A nanobody against an anti-sigma factor antagonist from Bacteroidota

This site posed a problem of mixed chemistry. Its helices and loops placed leucine, isoleucine and methionine side chains beside small hydroxyl groups and charges of both signs, so a binder had to cover nonpolar surface without stranding polar groups. All structures and binding effects described here were computed rather than measured, and may be mistaken.

Target: MGFSVKKEIFEKYTALTIGGSLDSSTAPQFGEEVKQVVTQNPQALVLYVEELSFMSSAGLRMLIFAKQKLGTTASLILVRPQEQLLETLRMTGLIFSVNIVDQYPE

Starting nanobody: QVQLVESGGGLAKPGGSLRLSCVATGTLFNIFAIGWYRQAPGKDRELVAEIFIPRALDYADSVKGRFTISRDDAKNAVYLQMSDLKSEDTAVYYCNIIKIRFVGGFFLEYDYWGQGTRVTVSS

This is the structural model for those sequences.
Amino acid sequence: MGFSVKKEIFEKYTALTIGGSLDSSTAPQFGEEVKQVVTQNPQALVLYVEELSFMSSAGLRMLIFAKQKLGTTASLILVRPQEQLLETLRMTGLIFSVNIVDQYPE
Amino acid sequence: QVQLVESGGGLAKPGGSLRLSCVATGTLFNIFAIGWYRQAPGKDRELVAEIFIPRALDYADSVKGRFTISRDDAKNAVYLQMSDLKSEDTAVYYCNIIKIRFVGGFFLEYDYWGQGTRVTVSS
Repeated sequence: MGFSVKKEIFEKYTALTIGGSLDSSTAPQFGEEVKQVVTQNPQALVLYVEELSFMSSAGLRMLIFAKQKLGTTASLILVRPQEQLLETLRMTGLIFSVNIVDQYPE
Repeated sequence: QVQLVESGGGLAKPGGSLRLSCVATGTLFNIFAIGWYRQAPGKDRELVAEIFIPRALDYADSVKGRFTISRDDAKNAVYLQMSDLKSEDTAVYYCNIIKIRFVGGFFLEYDYWGQGTRVTVSS
């Protein structure tokens, strides 16, 4: 269906639940959410991406931005990414900088 | 170093077709995305269509169903087949390559742009 992003702030992490298609027309909305989260210096940024069927180049560049802003002291966690996103993470090398899990927390 | 040369622009009537070509030369490793942007007079440059890794396609809503992007890796070329042209498609069209490298824990991003090819759609 259409693009969605929902932000939830928890004591030890901030979560973004992302669904639909993150294309060139919706990437700015995603980018603004990411910028807000990283300026708050969370211990972790958790992305629930099971319902995310497509991520554009702009969206993926925002993930790279987020990881660089979080640095080595905070985690970027992706929950249940679909195969297209996984392949892109492998090809860019970003897969070595993020944590991919089947569920979070736990 | 990457150099991009566009061709195929020109004058078209509404409902007409044009095919834009972009040929890339230079070091073409680590290509993250390759595609087309456009800039109309008085407007910001906007994405038209792109191919990014591994084989994903992204089109601006305004061109979906009318434009088709394709790639010829043997010729290091990308094409934009434009059909059912409208006056609002009038713009300078730019070829773009984005390269991303992961080095020493950092991502290095490089944007390469052609000089553009003009498309004019008018009666």

Numbering runs sequentially along each chain and follows no antibody scheme. Each trial was made on, and compared with, the running best, and replacements always refer to the binder.

(1) F32Y altered a CDR1 phenylalanine that lay against target S57, L60, R61 and T92. Predicted binding was diminished by the replacement. No reliable pose emerged, so the cause was uncertain, although the added hydroxyl may have crowded the site.

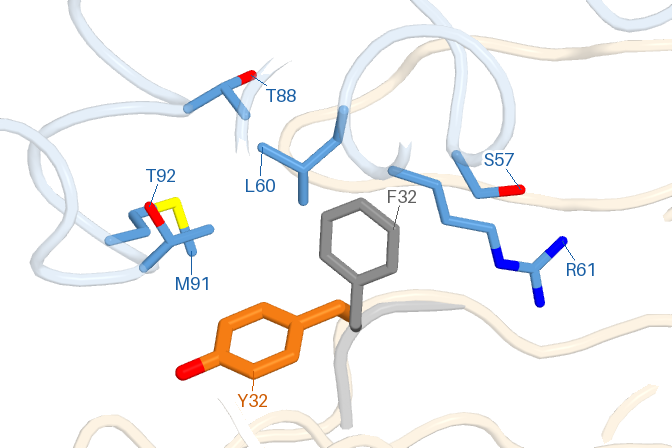
F32Y near target S57, L60, R61 and T92, with the old side chain gray, the new one orange and target residues blue. Throughout, dashed lines are the polar contacts of just the one model drawn; the text follows the consensus of the predictions, so the two can differ.

(2) F32W came with F52M and Y59F in CDR2. Binder F32 touched the same patch, F52 covered target F54 through S57, and Y59 grazed target S24. With these in place, predicted binding was weaker than for the running best. W32 met target L60, I64 and T92, M52 shifted toward target L60 and T88, and binder I53 lost its backbone hydrogen bond to T88. Bulk at position 32 was a possible cause, but was not isolated.

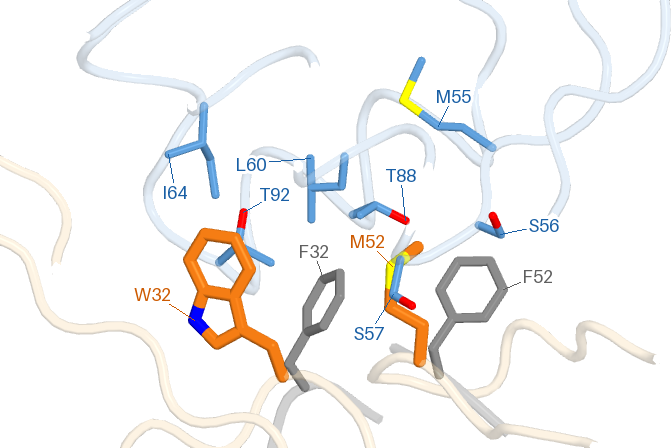
F52M and F32W among target S56, S57, L60, I64 and T92.

(3) P54I replaced a CDR2 proline resting on target E87. The modelled complex seemed more loosely bound. Its pose could not be assigned with confidence; the proline ring may have helped to hold the loop in shape.

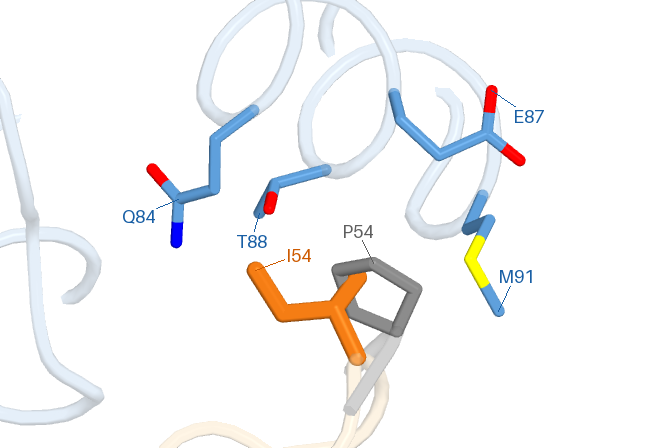
P54I near target Q84, E87, T88 and M91.

(4) F32V removed the ring that contacted target S57, L60, R61 and T92. This binder was predicted to grip the target better and became the running best. V32 touched only target L60, but binder E50 gained a hydrogen bond to the backbone of target S57, and binder F52 reached target T88. The smaller side chain probably let CDR2 settle more closely.

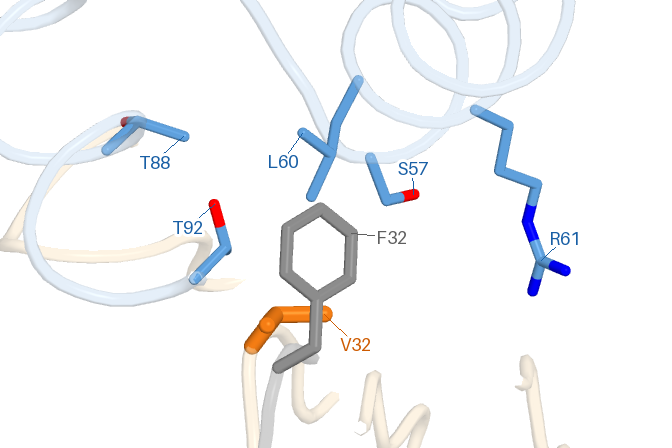
F32V beside target S57, L60, R61 and T92.

(5) F52L changed the ring lying across target M55, S56, S57, L60 and T88. Predicted binding was essentially unaffected, and the replacement was not retained. Leucine kept these contacts except for L60, while binder R55 formed a salt bridge with target E87. Aromaticity therefore appeared dispensable here.

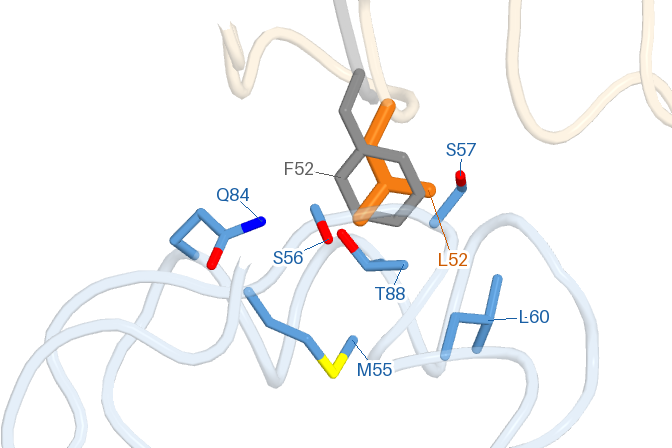
F52L with target M55, S56, S57, L60 and T88.

(6) I100L altered a CDR3 residue that sat against target L60 and I64. With it in place, computed binding was weaker than for the running best. Leucine kept I64 but traded L60 for target T92. Since the two isomers are similarly nonpolar, isoleucine's branching probably fitted this surface better.

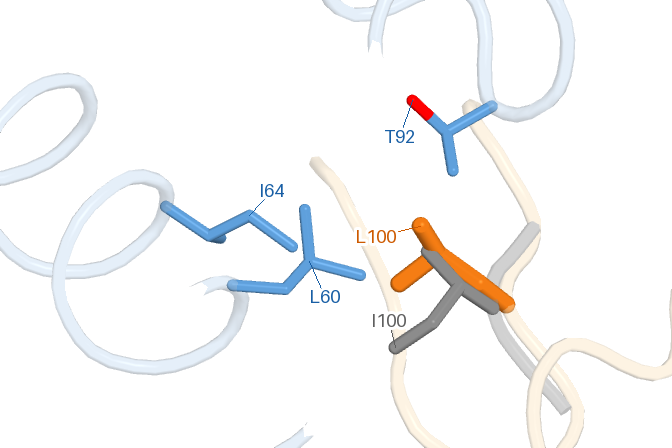
I100L near target L60, I64 and T92.

(7) E50A truncated a CDR2 glutamate that hydrogen-bonded to target S57, including its backbone. The predicted complex seemed far more loosely bound. No dependable pose remained. Alanine cannot accept side-chain hydrogen bonds, suggesting that the carboxylate had anchored the binder.

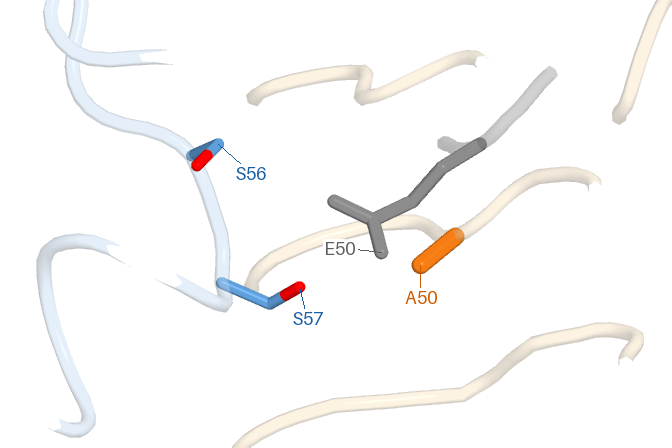
E50A beside target S56 and S57.

(8) I53P, R55G and F102A were combined. Binder I53 touched target M91, R55 had no steady partner, and F102 in CDR3 brushed target T92 and S97. This binder was predicted to grip far worse. P53 still met M91 and A102 reached target G93, but binder P54 left target E87. These modest changes explained little; adding proline and glycine may have distorted CDR2.

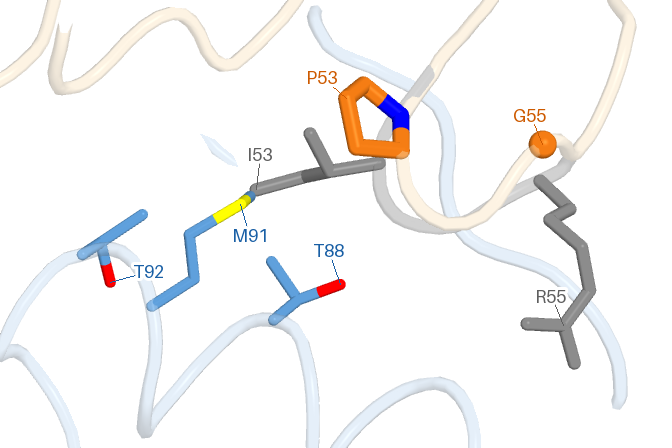
I53P and R55G with target T88, M91 and T92.

(9) D111L replaced a CDR3 aspartate that formed a salt bridge with target R61. Modelled binding was about unchanged, and the aspartate was kept. Leucine lay against R61, while binder I98 lost contact with it. Packing on the arginine's nonpolar stem may have offset the lost charge pair.

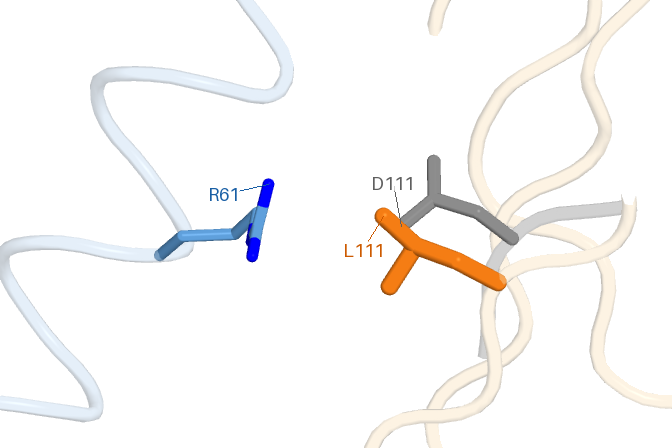
D111L beside target R61.

(10) I53P was joined by L57K and R101P. Binder I53 contacted target M91, L57 in CDR2 skimmed target F54, and R101 in CDR3 made no lasting contact. With these in place, predicted binding was far weaker than for the running best. The pose was unresolved. I53P, shared with trial 8, was a suspect, though not yet tested alone.

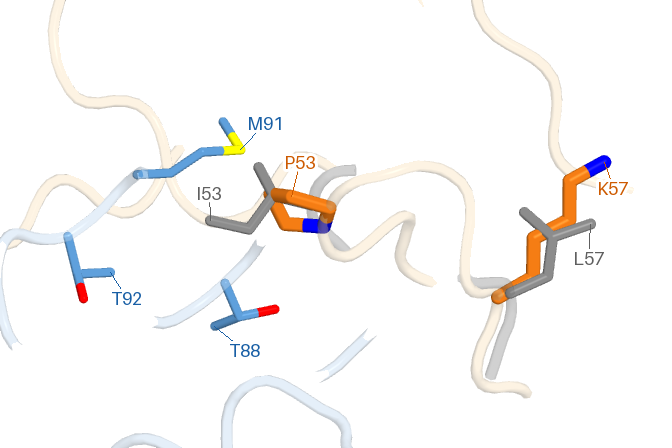
I53P and L57K with target T88, M91 and T92.

(11) A33I, I53P and D111Y were applied together. Binder A33 in CDR1 lightly touched target S57, I53 met target M91, and D111 paired with target R61. The computed complex seemed far more loosely bound. No trustworthy pose was obtained, and the effects of the proline and the two enlarged side chains could not be separated.

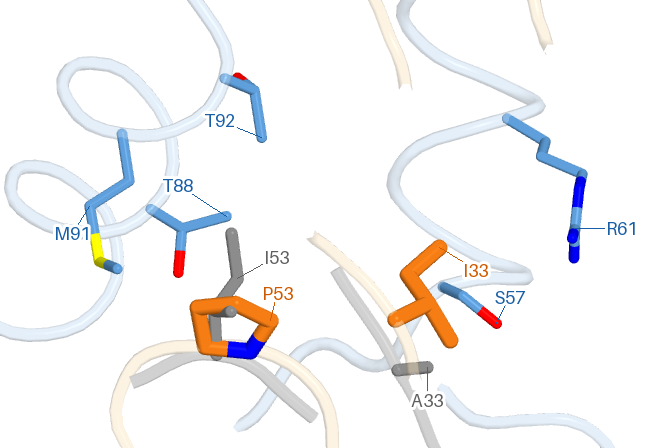
I53P and A33I near target S57, R61, T88 and M91.

(12) A33I alone enlarged the alanine at the edge of target S57. This binder was predicted to grip worse. The pose shifted, bringing I33 against target R61, while binder V32 left target L60 and binder E50 lost its bond to the S57 backbone. Isoleucine was probably too large for the original arrangement.

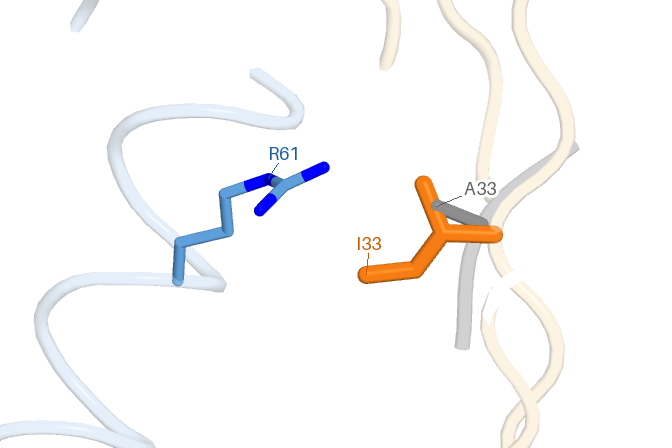
A33I beside target R61, with the old binder superimposed on the new pose.

(13) F52Y, D58S and F106I were examined together. Binder F52 covered target M55 through S57, L60 and T88; D58 touched target S56 near the like charge of target D23; and F106 grazed target Q68. Predicted binding was greatly diminished, and no convincing pose was found. A buried tyrosine hydroxyl may have outweighed any relief of charge repulsion, but no replacement was isolated.

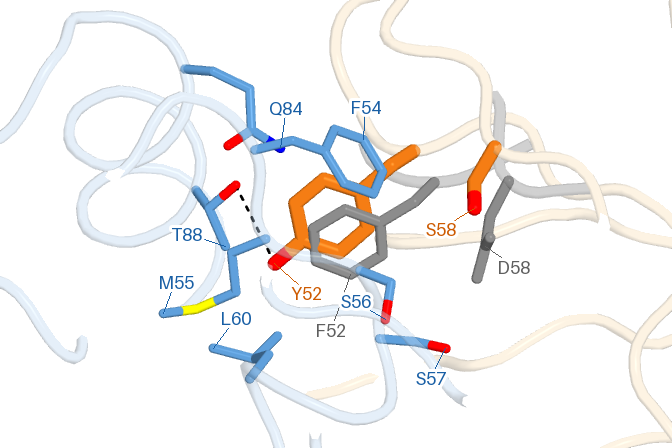
F52Y and D58S near target F54, M55, S56, S57 and T88.

(14) F52L was combined with L57K and I98L. Binder F52 occupied the same patch, L57 bordered target F54, and I98 in CDR3 leaned on target R61. With these in place, predicted binding was stronger than for the running best, and all three were carried forward. L52 gave up target L60, K57 and L98 kept their predecessors' partners, and binder V32 and P54 gained target T92 and M91, respectively. F52L alone had been neutral, so the gain presumably involved the other replacements or the combination.

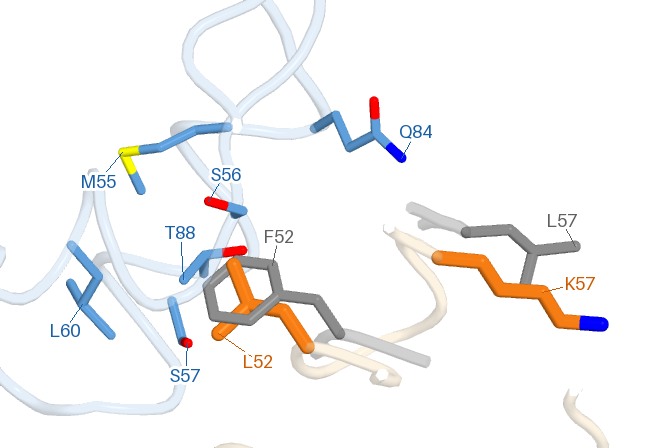
F52L and L57K with target M55, S56, S57 and T88.

(15) L52A shortened the leucine in contact with target M55, S56, S57 and T88. The modelled complex seemed far more loosely bound. Alanine reached only S56, and the contacts of binder V32 with target T92 and binder P54 with target M91 disappeared. A methyl group probably could not fill the space that leucine or phenylalanine had occupied.

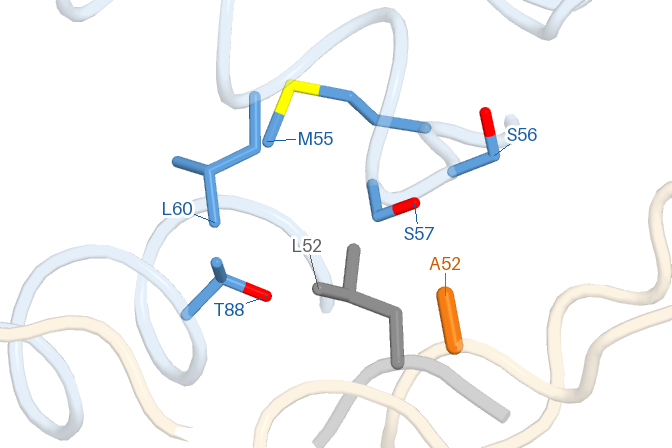
L52A among target M55, S56, S57 and T88.

(16) R101P replaced a CDR3 arginine with no steady target contact. This binder was predicted to grip better and became the running best. Proline had no steady partner either; binder E109 gained packing against target R61, and binder F107 lost some against target Q68. The contacts did not explain the gain, which may have come from a stiffer loop. This replacement was thus unlikely to have caused the loss in trial 10.

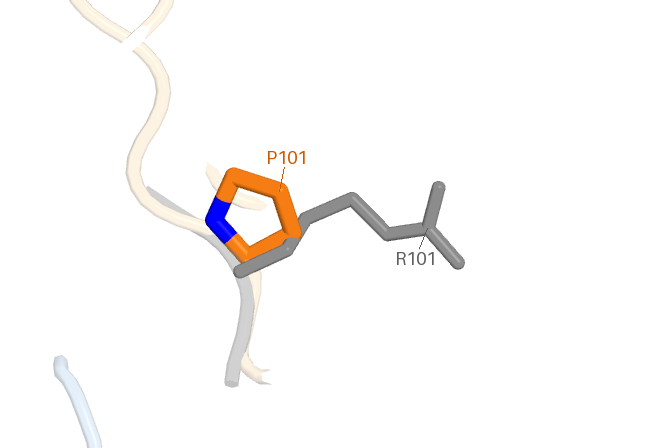
R101P, with no target residue close enough to be drawn.

(17) I53P alone altered a residue that touched target M91 and hydrogen-bonded through its backbone to target T88. Predicted binding was greatly diminished, with no reliable pose. Proline lacks an amide hydrogen and restricts backbone angles, either of which could have disrupted CDR2. This could also account for trials 8, 10 and 11.

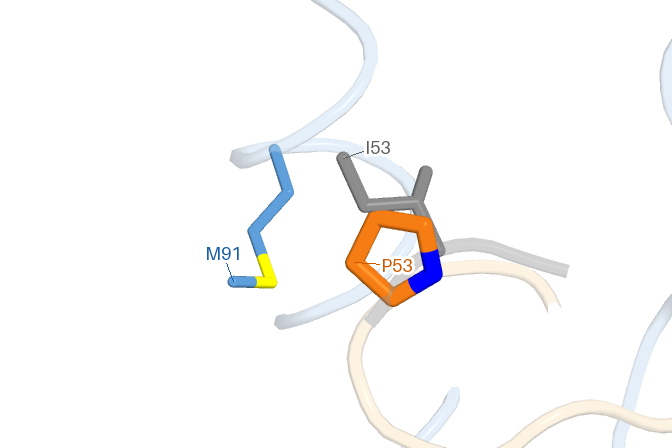
I53P beside target M91.

(18) V32H, A56G and F107D were made together. Binder V32 touched target L60 and T92, and A56 touched target F54 and Q84. Binder F107 covered target I64, G93 and L94, with a backbone hydrogen bond to target Q68. With these in place, computed binding was weaker than for the running best. The pose shifted: H32 added target S57 and T88, G56 and D107 made only glancing contact, and binder I53 lost its bond to T88. Aspartate probably suited the nonpolar patch poorly, although its share of the loss was unknown.

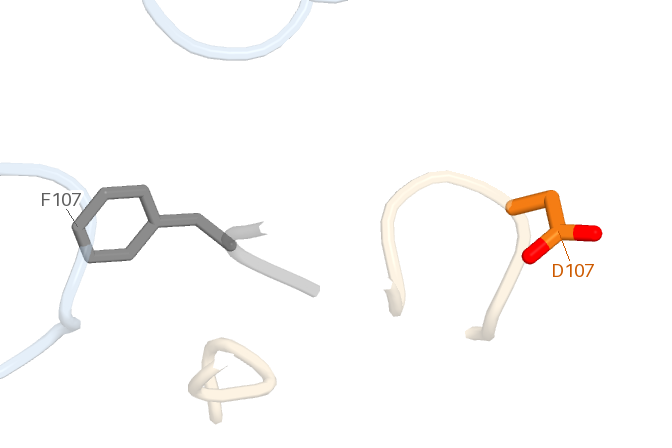
F107D, with the old binder superimposed on the new pose and no target residue close enough to be drawn.

The best design overall came from trial 16 and carried F32V, F52L, L57K, I98L and R101P. It was predicted to bind far better than the starting nanobody, and its interface was modelled with confidence.

Final nanobody: QVQLVESGGGLAKPGGSLRLSCVATGTLFNIVAIGWYRQAPGKDRELVAEILIPRAKDYADSVKGRFTISRDDAKNAVYLQMSDLKSEDTAVYYCNILKIPFVGGFFLEYDYWGQGTRVTVSS

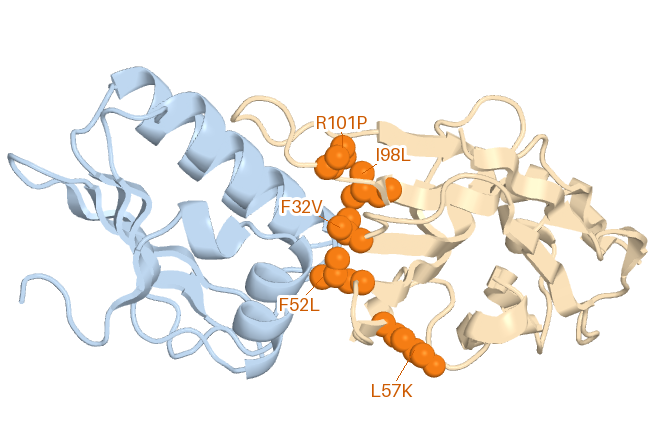
The final complex, with the target pale blue, the binder pale orange and side chains that differ from the start as orange spheres.

The predictions favored a close fit by CDR2: a glutamate at binder position 50 to hydrogen-bond with target S57, leucine or phenylalanine at 52 over target M55 through S57 and T88, isoleucine at 53 against target T88 and M91, and proline at 54 beside target E87. In CDR1 they favored compact residues, with valine at 32 against target L60 and alanine at 33. In CDR3 they favored isoleucine at 100 over target L60 and I64, and proline at 101. Binder F107 covered the nonpolar patch around target I64 and L94, though it was never varied alone. Target R61 paired with binder E109 and D111, but leucine served about as well at 111. The predictions weighed most heavily against proline at binder position 53 and alanine at 50 or 52, and also against added bulk at 32 or 33.